Researcher: A tryptophan on a strand, with a second one two residues along, marks this site on a Streptomyces protein of peptidase inhibitor family I36.

The target sequence is: MTSIRRRIGVTIAAALSLGFTSMVPMVSAHASPSAYQCDEGRDRDGNLVVFADQNYEGECRAWSNPQVGDLRNQGFNDQISSLKNRTANTLCFYSEERNQGAVMKVQPWQWQTSISLNDQISSFDYC

The starting design, a 70-residue minibinder, is: EEEELNSKEEYIAQFEEARAEAQAGKISKDSFIALAKSFRKLLKEHPELGFTKEEIKEIVKALKEIVALQ

Co-folded model of the target and the binder:
């Protein structure tokens, strides 16, 4: 069940060794051909950040006060596939609007590359 | 109410990414400390995740090193 190991260490090491050769970002050439990255105004400390695709990819939305009773009113119902709880609060995510249905609980500062209620979340709130 | 849990490997990956953000200045020292405390609590409450005592000590050591660098 393990899968991924490789992205993070390489990037950090390259940044820390002497930047002689890496003045130009030859690596993938910063060719942001698919720049769906969630911007740093949204993906930052203090926010709940949710993503339409797994692994923090795809369209993102963020809240500094994550209380949403019906994601259909925001066009994001049943789309959340990964998330970062960058808040100090425990959050509950529900499969039905108004905090109903199946629930998953996410602790403060917990990030999820995938979630048990994938593409099913309709509301969320503090718990 | 079911608590969402990662696998052991996913928690390690999350921690390494948060550590990289702290080294790059993208997460504040206080936020990183809060994340670390929440992580330690979660590991204590969920021994079924399989972290050994030695692995937990290494995580705590890494946290202290980040705090000391700033």
């Amino acid at each position: 069940m393990t899968s991924i190991r490789r992205r993070i260490g390489v990037t950090i090491a390259a940044a820390l060794s002497l930047g002689f050769t890496s003045m130009v970002p030859m690596v993938s050439a910063h060719a942001s051909p698919s720049a769906y990255q969630c911007d740093e105004g949204r993906d930052r400390d203090g926010n709940l950040v949710v993503f339409a695709d797994q692994n923090y990819e795809g369209e993102c939305r963020a809240w500094s006060n994550p209380q949403v009773g019906d994601l259909r009113n925001q066009g994001f119902n049943d789309q959340i596939s990964s998330l970062k709880n960058r808040t100090a609060n425990t959050l509950c995510f529900y499969s039905e609007e108004r905090n109903q249905g199946a629930v998953m609980k996410v602790q403060p500062w917990q990030w999820q590359t995938s979630i048990s209620l994938n593409d099913q979340i309709s509301s969320f709130d503090y718990c | 109410e079911e608590e969402e849990l990662n696998s052991k490997e996913e928690y390690i990956a999350q921690f390494e990414e948060a550590r990289a953000e702290a080294q790059a200045g993208k997460i504040s020292k206080d936020s990183f400390i809060a994340l670390a405390k929440s992580f330690r609590k979660l590991l204590k409450e969920h021994p079924e995740l399989g972290f050994t005592k030695e692995e937990i000590k290494e995580i705590v050591k890494a946290l202290k090193e980040i705090v000391a660098l700033q």

Modeller: All the structures and binding outcomes here come from computation, not measurement. Each mutant is compared with the running best, and its mutations carry forward only if predicted binding improves.

Researcher: What happens with binder leucine 5 to glycine and glutamate 9 to glycine? Leu5, in the opening loop, grazes target Gln110 and Gln112, while Glu9, in helix 1, has no lasting target contact.

Modeller: Predicted binding is reduced, and the mutant cannot be placed reliably on the target. Two glycines may loosen the loop and helix, though neither can be blamed individually.

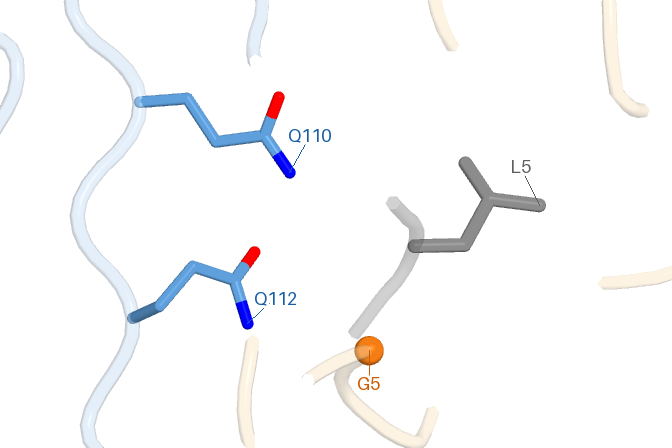
Leucine 5 to glycine, laid onto the earlier pose near target Gln110 and Gln112, with the old side chain gray, the new orange and target residues blue. Dashes in these pictures mark polar contacts in a single prediction; some don't hold up in repeat predictions, and the text doesn't count them.

Researcher: What about glutamate 1 to glutamine with phenylalanine 32 to arginine? Binder Glu1 rests on target Val103 and forms a salt bridge with Lys105. Binder Phe32, in helix 2, does not consistently reach the target.

Modeller: The pair is expected to help greatly, and this becomes the running best. Gln1 stays against target Val103 and adds a backbone-to-backbone hydrogen bond with it, giving up the salt bridge. Arg32 has no regular partner, while binder Ile27 gains target Trp109 and binder Ala34 moves from Trp109 to Ala88. The binder may sit better, but the credit cannot be divided.

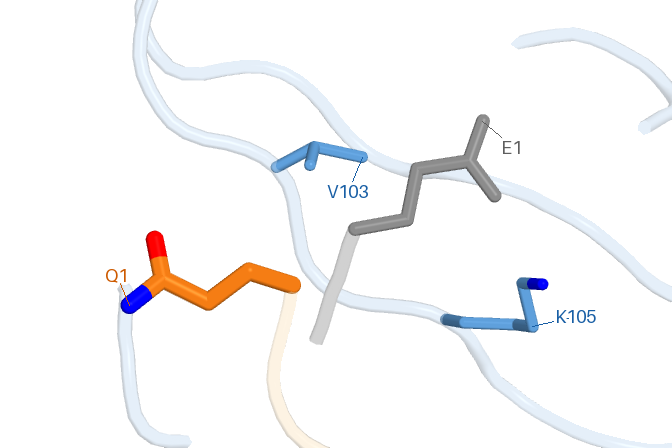
Glutamate 1 to glutamine, beside target Val103 and Lys105.

Researcher: In helix 1, binder Glu10 lies against target Thr113 and hydrogen-bonds to it. How does glutamate 10 to arginine fare?

Modeller: Predicted binding is sharply reduced. Arg10 still bonds to Thr113, but the binder shifts and its Glu4 loses contacts with target Met104, Gln110 and Gln112. A long, positive side chain seems to fit poorly here.

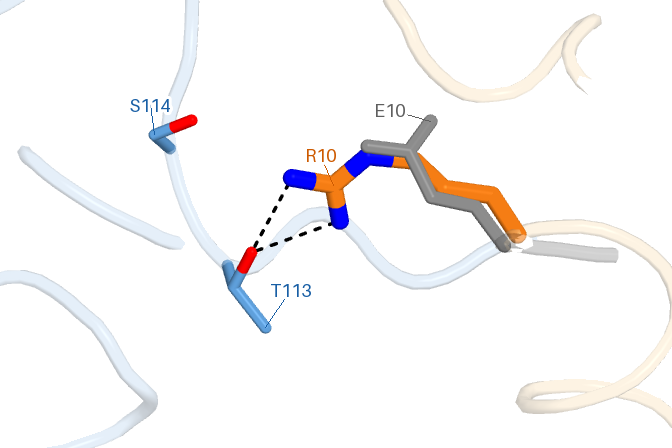
Glutamate 10 to arginine near target Thr113 and Ser114, with the old binder laid onto the new pose.

Researcher: And leucine 35 to isoleucine, where helix 2 leans on target Trp109?

Modeller: That is expected to hurt. Ile35 still meets the ring, which gains contact with binder Ala18 and loses it with binder Ser31. Branching nearer the backbone may alter how the helix fits around the tryptophan.

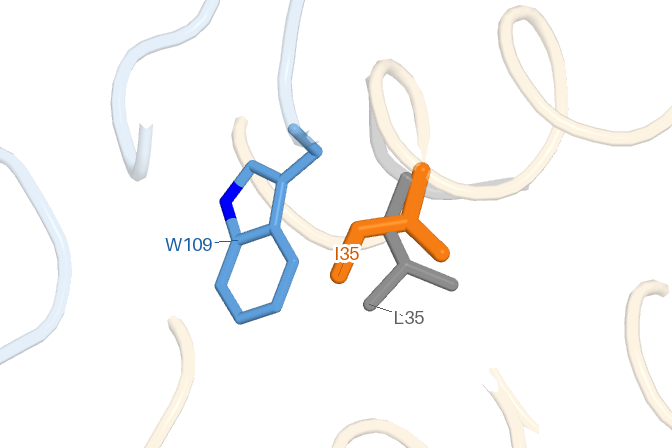
Leucine 35 to isoleucine, beside target Trp109.

Researcher: Take glutamate 10 to tyrosine with tyrosine 11 to glycine. Binder Glu10 bonds to target Thr113, and binder Tyr11 only brushes target Gln110 and Gln112.

Modeller: Together they greatly reduce predicted binding. Tyr10 touches Thr113 without the hydrogen bond, Gly11 has no persistent contact, and the binder moves, again costing its Glu4 several contacts. Either bulk at position 10 or a helix weakened by glycine could contribute.

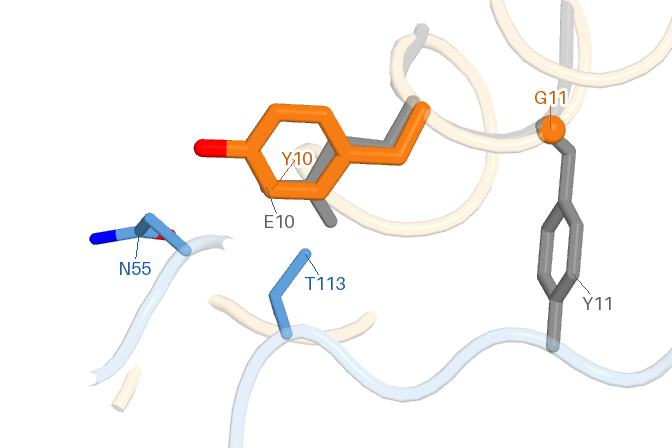
Glutamate 10 to tyrosine and tyrosine 11 to glycine near target Asn55 and Thr113, with the old binder laid onto the new pose.

Researcher: What of asparagine 6 to threonine with isoleucine 27 to aspartate, both in loops? Binder Asn6 hydrogen-bonds to target Gln112 and the backbone of Trp111. Binder Ile27 sits against target Asp45 and Trp109.

Modeller: This mutant is expected to hurt badly, and no dependable bound arrangement emerges. Threonine may not reach asparagine's partners, and aspartate would put a negative charge beside Asp45, but the two effects cannot be separated.

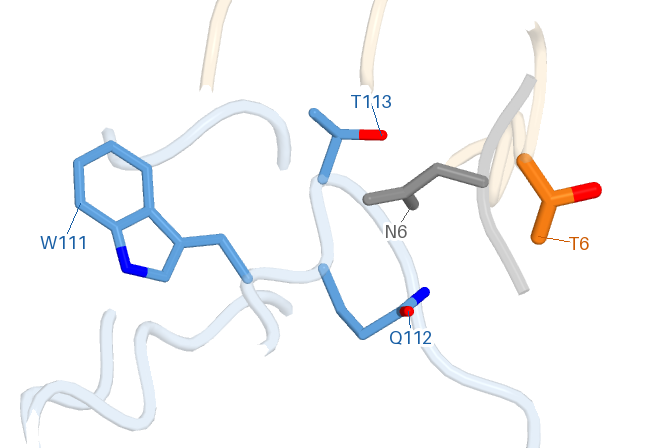
Asparagine 6 to threonine, laid onto the earlier pose near target Trp111, Gln112 and Thr113.

Researcher: Binder Glu4, in the opening loop, touches target Met104 and Gln112 and hydrogen-bonds with Gln110 and Ser116. What does glutamate 4 to asparagine do?

Modeller: Predicted binding is improved, so Asn4 is carried forward. It replaces those contacts with a backbone hydrogen bond to Gln112, while binder Asn6 leaves Gln112 to bond with the side chain and backbone of target Thr113. The loop may settle more comfortably along the target strand.

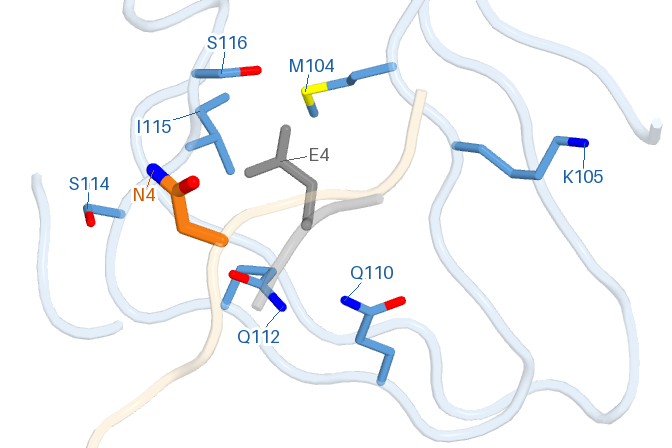
Glutamate 4 to asparagine, among target Met104, Gln110, Gln112 and Ser116.

Researcher: How about glutamate 10 to tyrosine alone? Binder Glu10 now simply rests on target Thr113.

Modeller: It reduces predicted binding. Tyr10 also rests on Thr113, so the contacts offer no explanation. The ring's bulk or the lost negative charge may matter.

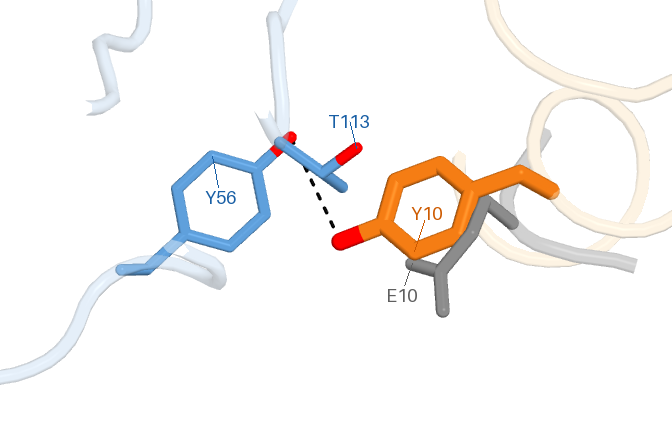
Glutamate 10 to tyrosine, near target Tyr56 and Thr113.

Researcher: And glutamate 10 to aspartate, at that same contact with target Thr113?

Modeller: This is expected to help, and it joins the running best. Asp10 keeps the contact, and binder Glu17 gains a salt bridge with target Arg86, though binder Ser38 loses its bond to the backbone of target Pro108. Taken with arginine and tyrosine, this suggests that a short acidic side chain suits the position.

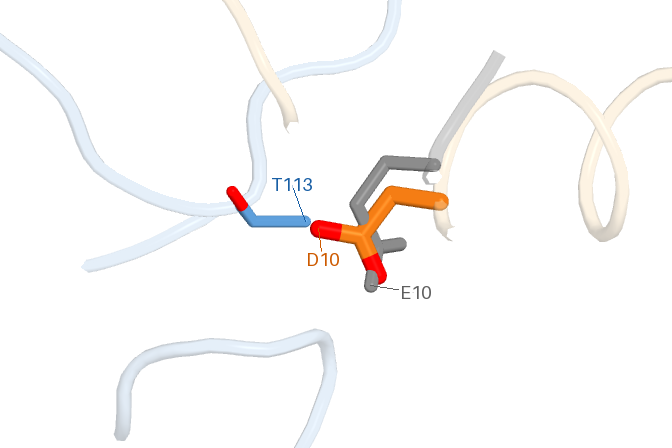
Glutamate 10 to aspartate, beside target Thr113.

Researcher: Farther along helix 1, binder Glu21 forms a salt bridge with target Arg86. What follows from glutamate 21 to isoleucine?

Modeller: Predicted binding is much reduced. Ile21 touches target Asp43, Arg86 and Trp109, but the binder is displaced, and its Asn4 and Gln14 lose hydrogen bonds. Nonpolar contact apparently cannot replace the charge pair.

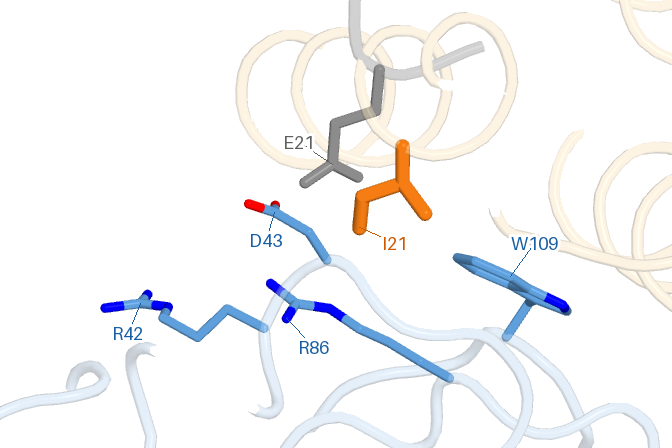
Glutamate 21 to isoleucine, near target Arg42, Asp43, Arg86 and Trp109.

Researcher: What about serine 28 to histidine? This binder loop residue bonds through its backbone to target Asp45.

Modeller: Predicted binding is essentially unchanged, so Ser28 stays. His28 keeps the backbone bond and adds another hydrogen bond to Asp45, which may only repay the cost of displacing water.

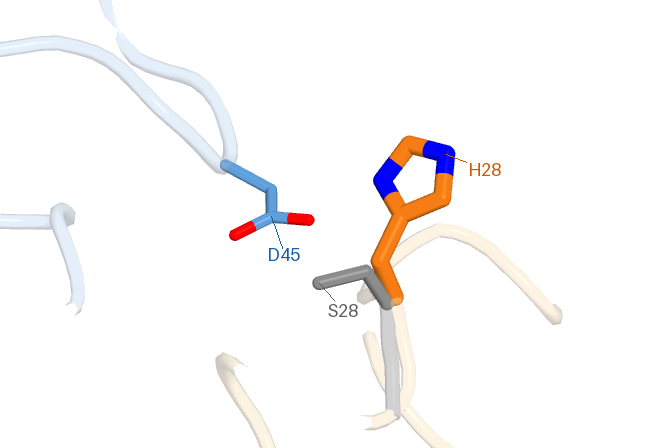
Serine 28 to histidine, beside target Asp45.

Researcher: Binder Gln14, in helix 1, lies on target Trp111 and bonds to the backbone of Trp109. How does glutamine 14 to methionine do?

Modeller: It is expected to hurt. Met14 contacts target Gln110 and Trp111 but lacks the amide that makes the hydrogen bond. The binder repositions, and its Asn4 and Asn6 lose bonds to the same strand, so glutamine probably helps keep it aligned.

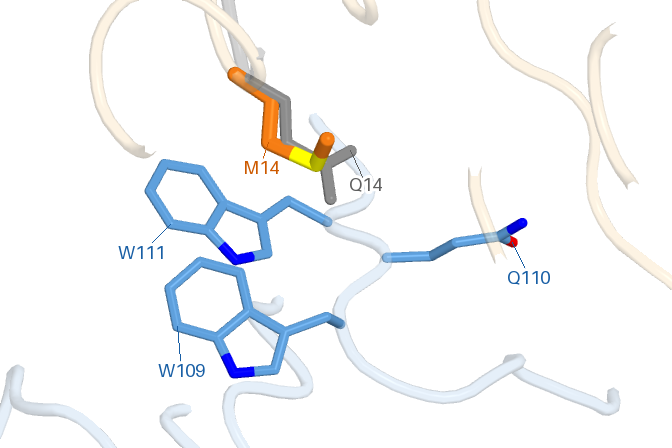
Glutamine 14 to methionine near target Trp109, Gln110 and Trp111, with the old binder laid onto the new pose.

Researcher: Consider serine 31 to asparagine with leucine 35 to valine, in helix 2. Both old residues touch target Trp109, and Ser31 also hydrogen-bonds to target Asp45.

Modeller: Predicted binding is improved, and both mutations are kept. In a shifted pose, Asn31 both bonds to Asp45 and nestles against it, while Val35 stays on Trp109. A closer fit at Asp45 may be responsible, though this pair alone cannot show that.

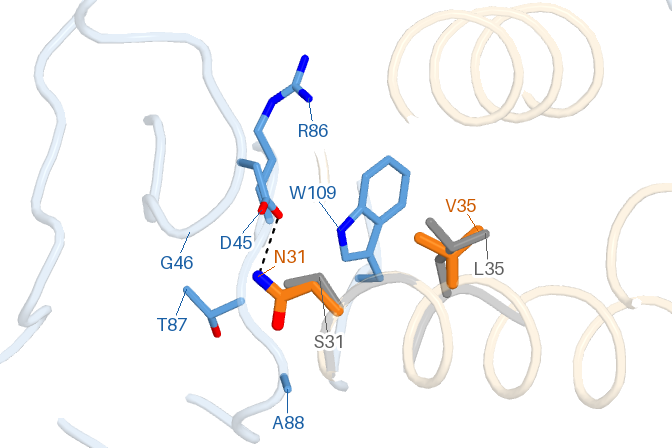
Serine 31 to asparagine and leucine 35 to valine near target Asp45 and Trp109, with the old binder laid onto the new pose.

Researcher: And glutamine 1 to methionine with glutamate 58 to arginine? Binder Gln1 now just skims target Lys105, and binder Glu58, in helix 3, has no settled target contact.

Modeller: They leave predicted binding about the same and are not kept. Met1 only brushes target Val103, Met104, Lys105 and Ser116, and Arg58 finds no partner. Both positions seem peripheral in this design.

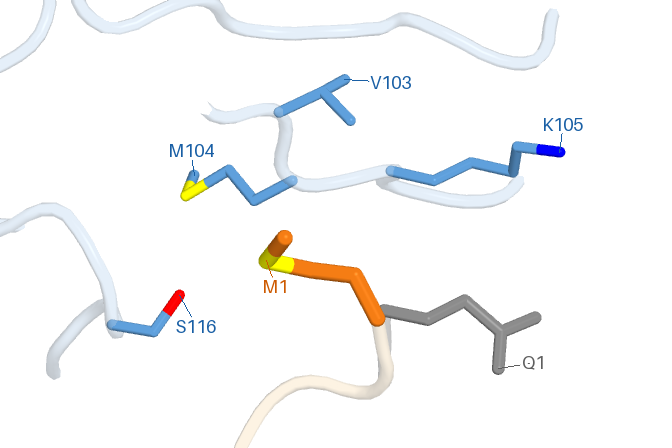
Glutamine 1 to methionine, near target Val103, Met104, Lys105 and Ser116.

Researcher: In the opening loop, binder Glu3 now lies against target Met104 and Gln112 and bonds to the side chain and backbone of Ser116. What about glutamate 3 to valine?

Modeller: Predicted binding is strongly reduced. Val3 has no stable hold on the target, the pose changes, and binder Asn6 loses its bonds to target Trp111 and Thr113. Glutamate's reach and carboxylate probably anchor the whole loop.

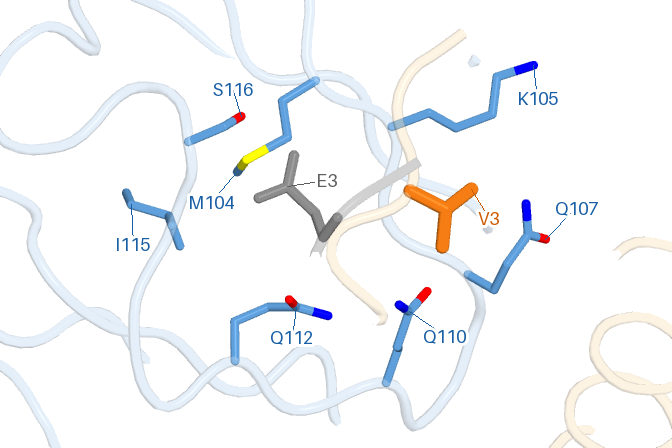
Glutamate 3 to valine, near target Met104, Gln112 and Ser116.

Researcher: What does glutamate 16 to phenylalanine do? Binder Glu16, in helix 1, scarcely reaches target Ala15.

Modeller: It is expected to make little difference, so Glu16 remains. Phe16 makes no lasting target contact. Binder Ala34 and Ser38 gain contacts with target Trp109, without evident benefit.

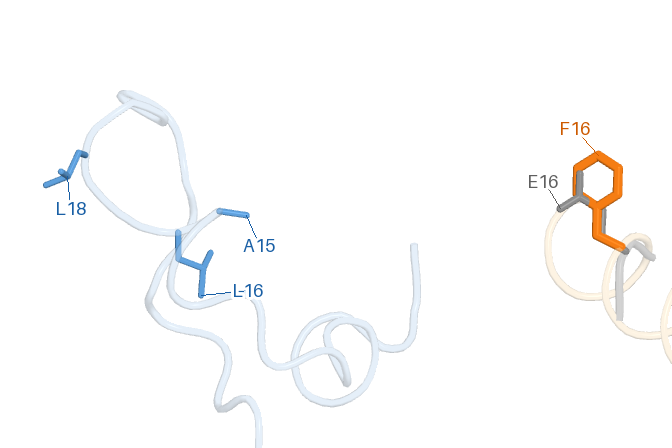
Glutamate 16 to phenylalanine, with target Ala15, Leu16 and Leu18.

Researcher: How about asparagine 31 to methionine, where binder Asn31 touches and hydrogen-bonds to target Asp45?

Modeller: That is expected to hurt considerably. Met31 spreads across target Asp45, Thr87, Ala88 and Trp109, but the hydrogen bond goes, the binder shifts, and its Glu17 loses the salt bridge with target Arg86. Asp45 seems to need a polar partner more than nonpolar cover.

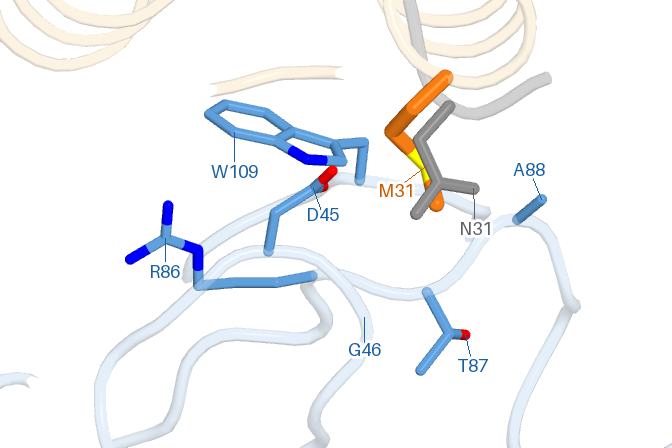
Asparagine 31 to methionine, among target Asp45, Thr87, Ala88 and Trp109.

Researcher: And glutamate 16 to methionine, at that faint contact with target Ala15?

Modeller: Predicted binding is practically unchanged, and the running best stands. Like phenylalanine, methionine finds no regular partner, suggesting that this position contributes little.

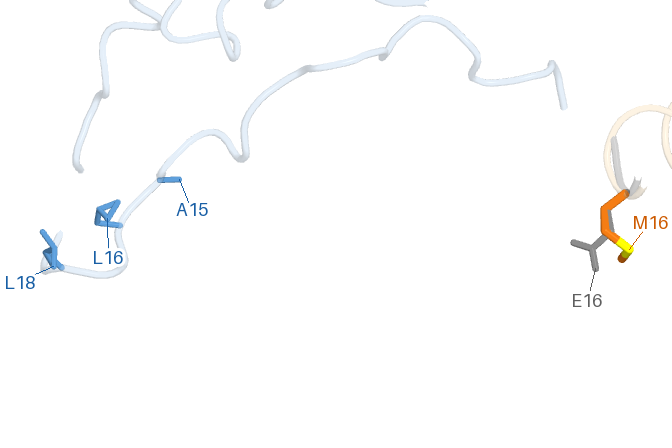
Glutamate 16 to methionine, with target Ala15, Leu16 and Leu18.

Researcher: What happens with asparagine 31 to serine, given that binder Asn31 both rests on target Asp45 and bonds to it?

Modeller: Predicted binding is greatly reduced. Ser31 keeps the hydrogen bond but loses the snug contact, and the binder moves. Asparagine therefore matters, at least alongside binder Val35. It probably combines the reach that serine lacks with the hydrogen bonding that methionine lacks.

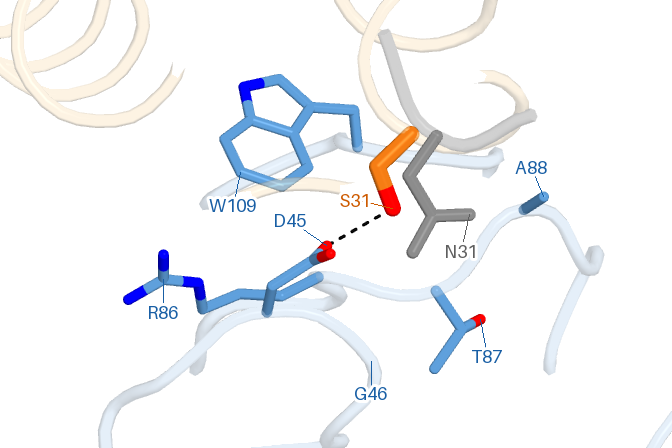
Asparagine 31 to serine, near target Asp45, Ala88 and Trp109.

Researcher: Which design is best overall?

Modeller: It is this one: QEENLNSKEDYIAQFEEARAEAQAGKISKDNRIAVAKSFRKLLKEHPELGFTKEEIKEIVKALKEIVALQ

It carries glutamate 1 to glutamine, glutamate 4 to asparagine, glutamate 10 to aspartate, serine 31 to asparagine, phenylalanine 32 to arginine and leucine 35 to valine. Predicted binding is greatly improved over the start, and the interface is modelled with confidence.

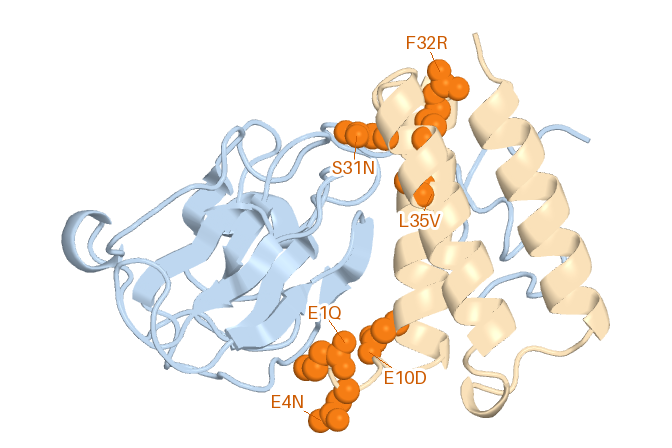
The final complex, with the target pale blue, the binder pale orange and side chains that differ from the start as orange spheres.

Researcher: So what does this target want from a binder?

Modeller: The predictions favor a polar opening loop along the target's strand. Binder Glu3 reaches target Ser116, binder Asn4 offers its backbone to target Gln112, and binder Asn6 bonds to target Trp111 and Thr113.

In helix 1, they favor a short acid at position 10 beside target Thr113, and glutamine at 14 to bond with the backbone of target Trp109 while lying on Trp111. Glutamates at 17 and 21 pair with target Arg86.

Target Asp45 is best served by asparagine at binder position 31, supported by binder Ile27 and the backbone of Ser28. Small nonpolar side chains complete the modelled fit, with binder Ala18 and Val35 on target Trp109 and binder Ala34 on target Ala88, although valine shows no separate benefit.

The predictions argue against hydrophobic replacements at binder positions 3, 14, 21 and 31, even when they touch more of the target. They also disfavor arginine or tyrosine at 10, isoleucine at 35, and serine at 31 alongside Val35. The glycine-containing mutants and the pairing of Thr6 with Asp27 fare poorly too, though only combinations are assessed there. Positions 16 and 58 look tolerant, as does 28 toward histidine.